Reshaping a minibinder against a nuclear transport factor 2 family protein

The surface this binder covers combines helices, strands and connecting loops, with aliphatic and aromatic side chains lying among charged ones. It belongs to a nuclear transport factor 2 family protein from Bacteroidota, and the sequence shown may be just one domain of it. All structures and binding outcomes here are computed; none has been measured.

Target: MVTETFAKSFADTWAAAWNAHNLDAILSHYSDNFTIETPMAAKLLAGNEGVVHGKEAVREYWQIGLQRIPDLHFEILDVLTGINSLTIYYINTATGRKSAESLFFNDTGKIHRAFVMYS

Starting binder, 78 residues: SAADDAAFADGLSEEEEALLREQQERAREVVENGDSSDEALERIMDEYKRRRRAAGFEDNPILLNVLRLLFYTLRAAQ

Predicted starting complex, target first:
């Protein structure tokens, strides 16, 4: 079960990894075969339904974002908790875009599914 | 997370968008016909570079990364 205390601490660590632009630190929170569902993947990839599978592909996806937004910086607006999940509501201060990202944890404490929603 | 939605699309002409989309379809066909090797990816990327140059466009590393992303996504789905 995800506690409110864990969720807030995790969100801070997660945002710090993103703000350091450290792909290895970011990916360390995820299982090897995780999936991320994001509207941007559907927009970038012809024929893709917005799902990226596995660390190899997701690393490349996130690399594109960091290359396009070299001043990317996430500021947490709120953290919501579920049973084995949490949602980080945040703003990218470089673009002004607000996002909600729901992260689902497996039995070893790694994220195995993630869903991204944009304002 | 590290979405690059508006800035990525800015500055691409209709011809550039068509070239990218066509190359994505070529990459899909290669993987769906059973070749998801690193060598196949390299050939797809080299072909795209040549097609861009033939059309008068400079190399664009971000677009190469988009092709690589598509290929990896298709490979992971196999």
């Amino acid at each position: 079960m995800v506690t409110e205390t864990f969720a807030k601490s995790f969100a801070d660590t997660w945002a710090a990894a993103w703000n350091a632009h450290n792909l290895d630190a970011i990916l360390s929170h995820y299982s090897d075969n995780f999936t991320i569902e994001t509207p941007m993947a559907a927009k970038l990839l012809a024929g893709n339904e917005g799902v990226v599978h596995g660390k190899e592909a997701v690393r490349e996806y996130w690399q594109i974002g960091l290359q396009r937004i070299p001043d990317l910086h996430f500021e947490i607006l709120d953290v919501l908790t579920g049973i084995n999940s949490l949602t980080i509501y945040y703003i990218n201060t470089a673009t002004g875009r607000k996002s909600a990202e729901s992260l689902f944890f497996n039995d070893t404490g790694k994220i195995h599914r993630a869903f991204v929603m944009y304002s | 997370s590290a979405a690059d939605d508006a800035a990525f699309a800015d500055g691409l002409s209709e011809e550039e968008e068509a070239l990218l989309r066509e190359q994505q379809e070529r990459a899909r066909e290669v993987v769906e016909n059973g070749d998801s090797s690193d060598e196949a990816l390299e050939r797809i990327m080299d072909e795209y570079k040549r097609r861009r140059r033939a059309a008068g466009f400079e190399d664009n590393p971000i677009l190469l990364n988009v092709l690589r992303l598509l290929f990896y996504t298709l490979r992971a789905a196999q």

Each mutant is built on the best design so far, called the reference, and compared with it. Substitutions always refer to the binder. The first reference is the starting design, which the modelling cannot place reliably on the target.

1. Q24F swaps an amide in the binder's second helix for an aromatic ring; with no settled pose, Q24 has no contacts to assign. The mutant is a poorer predicted binder and is dropped. Its placement is just as uncertain, so contacts offer no explanation.

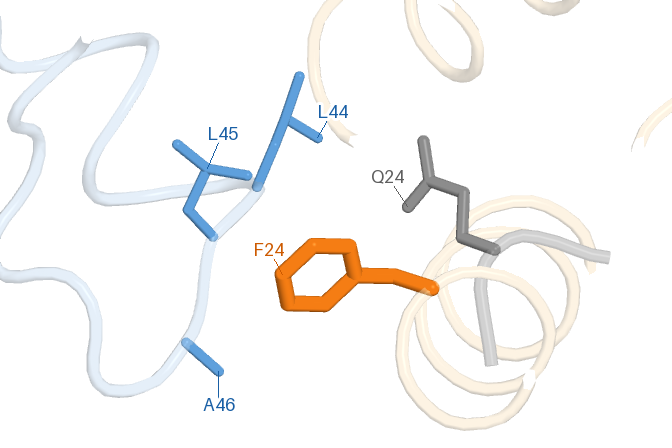
Q24F near target L44, L45 and A46, with the old side chain gray, the new one orange and target residues blue. The close-ups each come from a single predicted structure, whose polar contacts are dashed; only those that persist from model to model count as bonds in the text.

2. I62D puts an acid in the fourth helix, replacing an isoleucine whose partners are likewise unknown. The modelled interface improves, and this becomes the reference. D62 forms a salt bridge with target R68, which may help fix the binder's orientation.

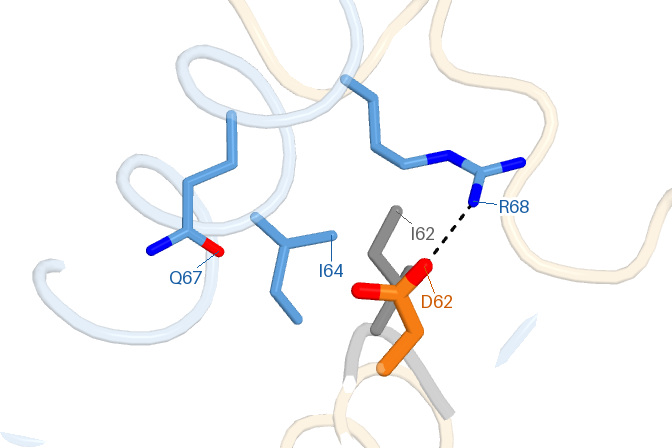
I62D with target I64, Q67 and R68.

3. A2P+L69V alters the N-terminal loop, where A2 touches target W18, G65 and L66, and the fourth helix, where L69 meets target L45, A57, E60 and Y61. The mutant is predicted to bind far better, and both substitutions are kept. P2 lies against target W18, G65 and L72, with a backbone hydrogen bond to target Y118, while V69 retains all its predecessor's partners except A57. A stiffer loop and a closer-seated helix are both plausible, but this comparison cannot separate them.

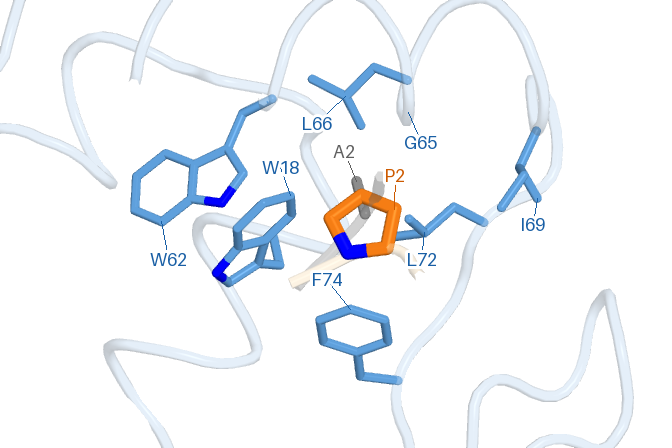
A2P with target W18, G65, L66 and L72.

4. T73L replaces a fourth-helix threonine that rests on target V52 and H53 and hydrogen-bonds to the H53 backbone. The modelled interface deteriorates sharply, so T73 stays. The binder no longer has a dependable pose. Leucine lacks the hydroxyl and is probably too bulky so near the target's strand.

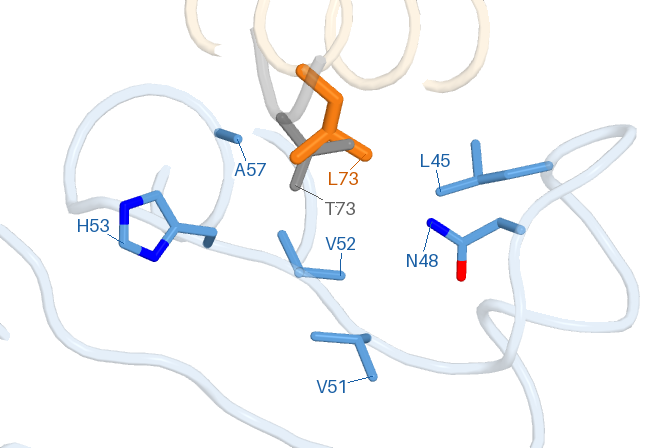
T73L with target V52, H53 and A57.

5. S1N+Y72L changes S1, which hydrogen-bonds to target W62, Y90 and E101 and touches V116, and Y72, which lies over target E56, A57 and E60. This is a better predicted binder and the new reference. N1 keeps a backbone bond to target Y90 and sits against E101 and V116; L72 covers target E56 and A57. Binder V66 also reaches target L44, suggesting a small shift of the helix, though neither substitution can be credited alone.

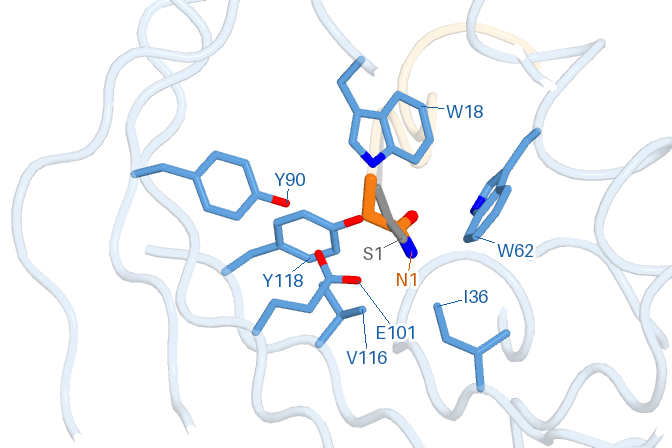
S1N with target W62, Y90, E101 and V116.

6. F8R introduces a charge in the first helix, where F8 contacts target L44 and I64. The substitution is predicted to impair binding and is discarded. R8 finds no lasting partner, probably because a charged side chain is a poor match for this hydrophobic patch.

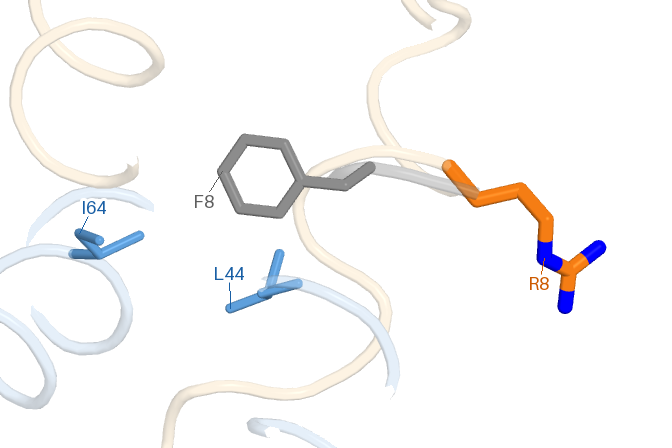
F8R with target L44 and I64.

7. D62G+T73A trims away the acid paired with target R68 and the threonine that touches target V52 and bonds to the H53 backbone. The result is a much poorer predicted binder, and the reference stands. G62 makes no consistent contact, and A73 only grazes target V52 and A57. Two polar anchors vanish together, and glycine may also loosen the helix, so their shares of the loss are unknown.

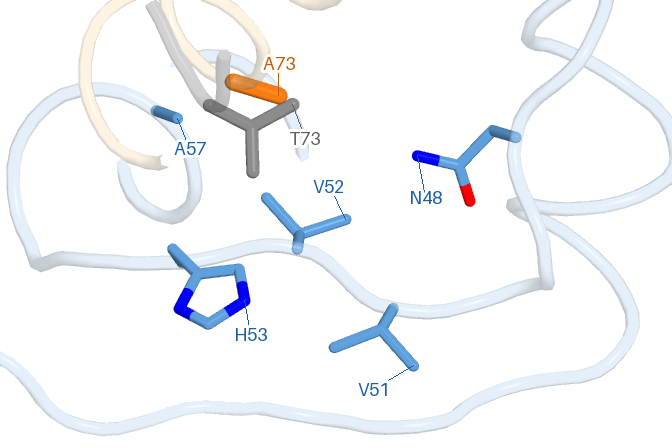
T73A with target V52, H53 and A57.

8. L72I moves the branch point of a side chain resting on target E56 and A57. The mutant is predicted to bind worse, so leucine remains. I72 touches the same residues, leaving the result unexplained by contacts, although branching next to the backbone generally suits a helix less well.

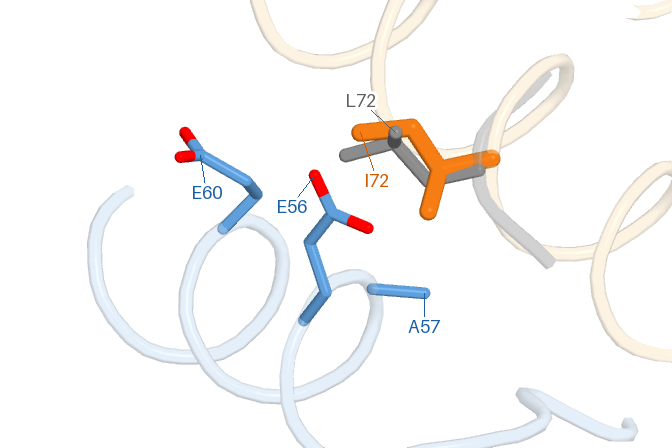
L72I with target E56, A57 and E60.

9. F8V shrinks the hydrophobic group lying on target L44 and I64. Predicted binding is essentially unchanged, and the reference keeps F8. V8 touches target L44 and R68. Set beside the arginine result, this suggests that nonpolar character matters more here than an aromatic ring.

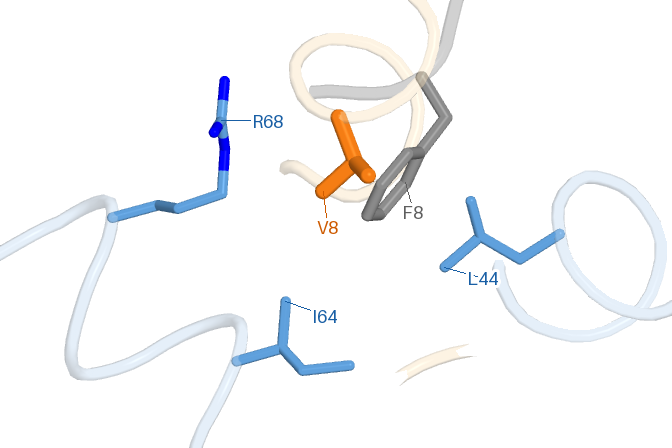
F8V with target L44, I64 and R68.

10. F8V+V66W repeats that substitution and enlarges V66 in the fourth helix; both original residues touch target L44. The modelled interface deteriorates, and neither is adopted. W66 spreads over target L44, Y61 and I64, but V8 merely brushes target K43 and binder Q24 loses target L45. Since F8V alone is neutral, tryptophan is the likely cause, apparently displacing its neighbours.

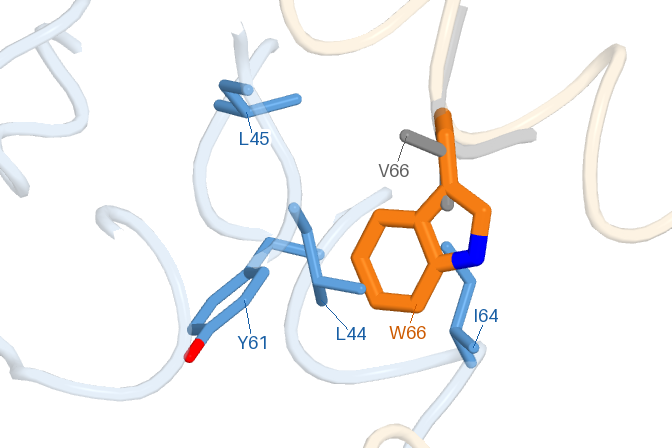
V66W with target L44, Y61 and I64.

11. V69L restores the starting leucine where valine meets target L45, E60 and Y61. The mutant is predicted to bind much worse, so V69 stays. L69 touches target L45, A57 and Y61, and a new salt bridge from binder R68 to target E60 does not compensate. The site seems sized for the shorter side chain, and this reversal suggests that L69V contributed to the gain in mutant 3.

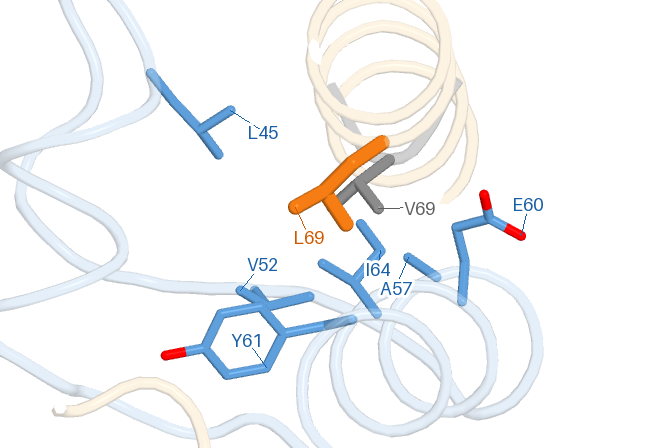
V69L with target L45, A57, E60 and Y61.

12. A3P places a second proline in the N-terminal loop, where A3 touches target Y118. The substitution is predicted to improve binding and joins the reference. P3 fits against target Y61 and G65, and the backbones of both P3 and N1 hydrogen-bond to target Y118. Binder D4 gains bonds to target N92 and T95. Proline probably holds the loop in a shape that lines up these partners.

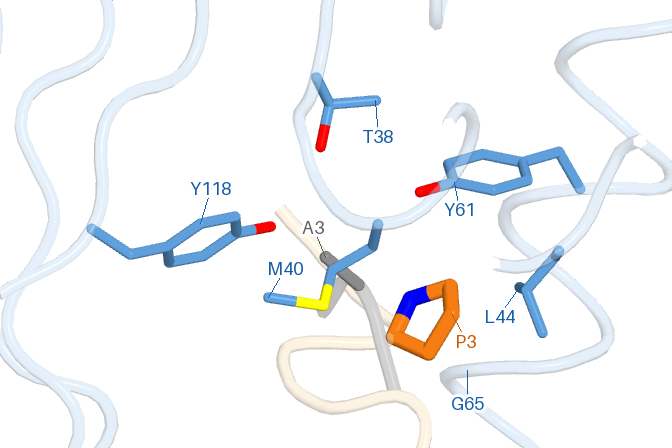
A3P with target Y61, G65 and Y118.

13. D62E+L70G lengthens the acid paired with target R68 and removes a fourth-helix side chain that contacts target L45. This poorer predicted binder is set aside. E62 preserves the salt bridge and adds target I64, whereas G70 scarcely reaches target L45 and binder A6 loses target K43 and L44. Lost packing and a more flexible helix are plausible causes, but D62E is not tested alone.

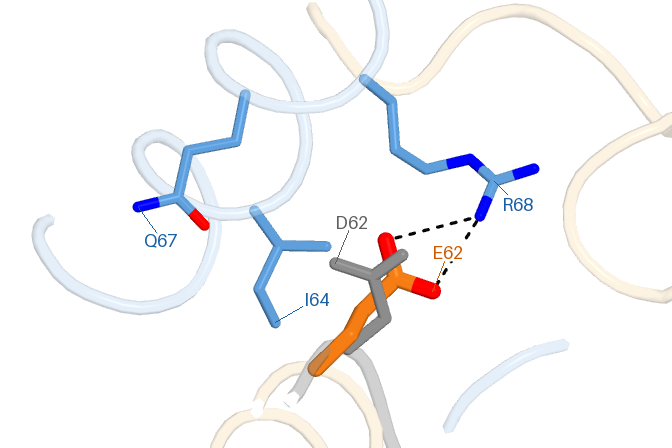
D62E with target I64, Q67 and R68.

14. D5E extends a loop residue that only skims target M40 and R97. The modelled interface deteriorates, and D5 is retained. E5 forms a salt bridge with target R97, yet binder N1 trades its bonds to target W62 and E101 for others, including one to target S99. The new ion pair may pull the terminus from a more favorable seat.

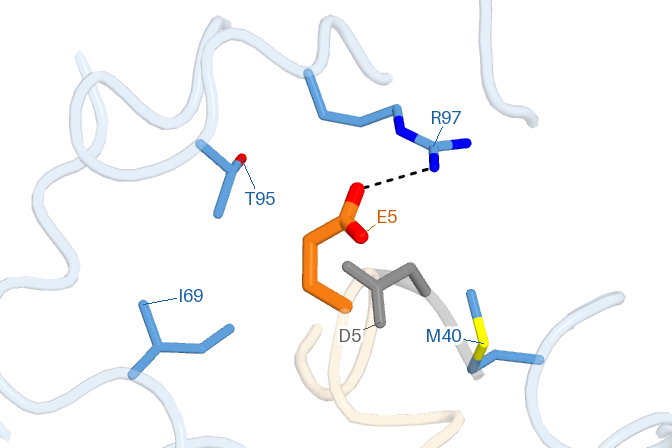
D5E with target M40, T95 and R97.

15. D4F+A77P replaces the loop aspartate that hydrogen-bonds to target N92, T95 and R97, and a fourth-helix alanine in faint contact with target H53. The pair is predicted to impair binding and is not kept. F4 moves to target L44, Y61 and I64, while binder P3 leaves target Y61 and G65. P77 makes backbone bonds to target N33 and H53. Disruption of the loop's polar network could explain the loss, though the proline may share the blame.

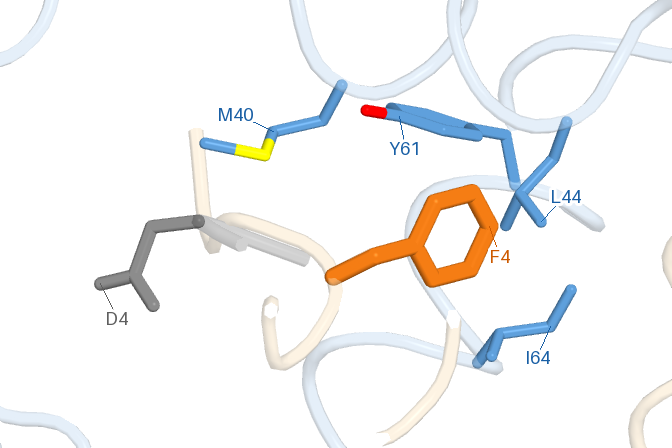
D4F with target M40, L44, Y61 and I64, the old binder laid onto the new pose.

16. L70V shortens the leucine lying against target L45. The mutant is predicted to bind worse, leaving the reference unchanged. V70 still touches target L45, but binder R28 no longer rests on target G47. Leucine's reach may help seat the binder along this target loop.

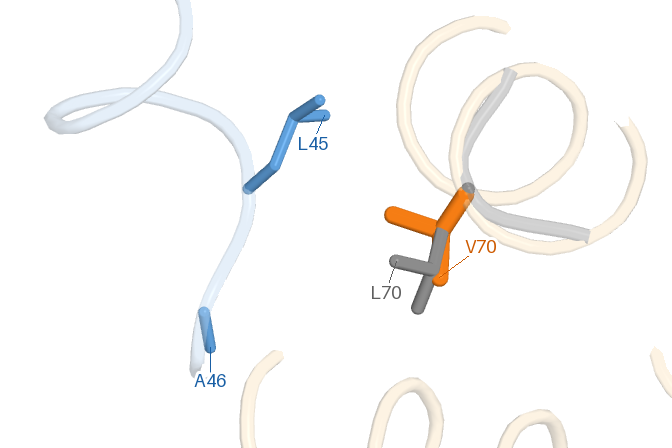
L70V with target L45 and A46.

17. N1Y+F8L replaces N1, hydrogen-bonded to target W62, Y90, E101 and Y118, and F8, now touching target L44, I64 and R68. The mutant is a poorer predicted binder and is dropped. Y1 lodges among target W18, I69, L72, F74 and Y90, while binder P2 shifts from target W18, G65 and L72 to T38, M40 and Y61. L8 keeps target L44 and R68. Tyrosine seems to take the proline's place, although an effect of F8L cannot be excluded.

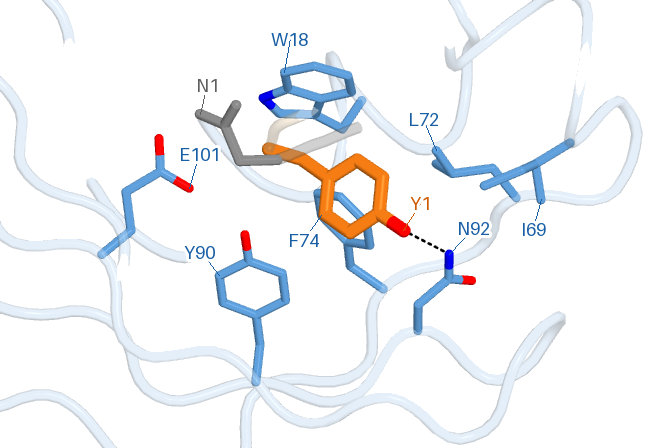
N1Y with target W18, I69, L72, F74 and Y90.

The best design is mutant 12, carrying S1N+A2P+A3P+I62D+L69V+Y72L. It is predicted to bind far better than the start, with a confidently modelled interface.

Final binder: NPPDDAAFADGLSEEEEALLREQQERAREVVENGDSSDEALERIMDEYKRRRRAAGFEDNPDLLNVLRVLFLTLRAAQ

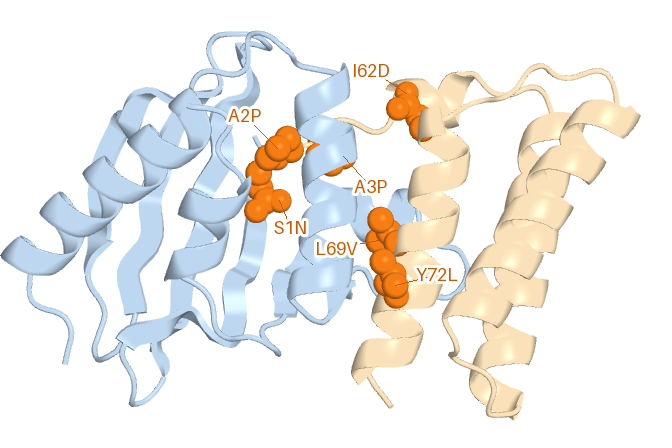
The whole final complex, with the target pale blue, the binder pale orange and side chains that differ from the start as orange spheres.

The predictions favor a binder that holds this target with a stiff N-terminal loop and a closely fitted helix. In the loop, they favor a compact polar residue at position 1 near target W62, Y90 and E101, prolines at 2 and 3 against target W18, Y61 and G65, and aspartate at 4 for target N92, T95 and R97. Position 8 suits a nonpolar side chain on target L44, while binder Q24 and R28 bond to the target backbone at L44, A46 and G47.

Along the fourth helix, the preferred set is an acid at 62 for target R68, valine at 66 on target L44, valine at 69 and leucine at 70 on target L45, leucine at 72 over target E56 and A57, and threonine at 73 for the target's H53 backbone.

The predictions argue against extra bulk at binder positions 66, 69 and 73, arginine at 8, isoleucine at 72 and shortening at 70. Aromatics at 1 and 4 also look unfavorable, though each is tested only in a pair. An added salt bridge or a broader contact is no assurance of better predicted binding when it shifts the residues already in place.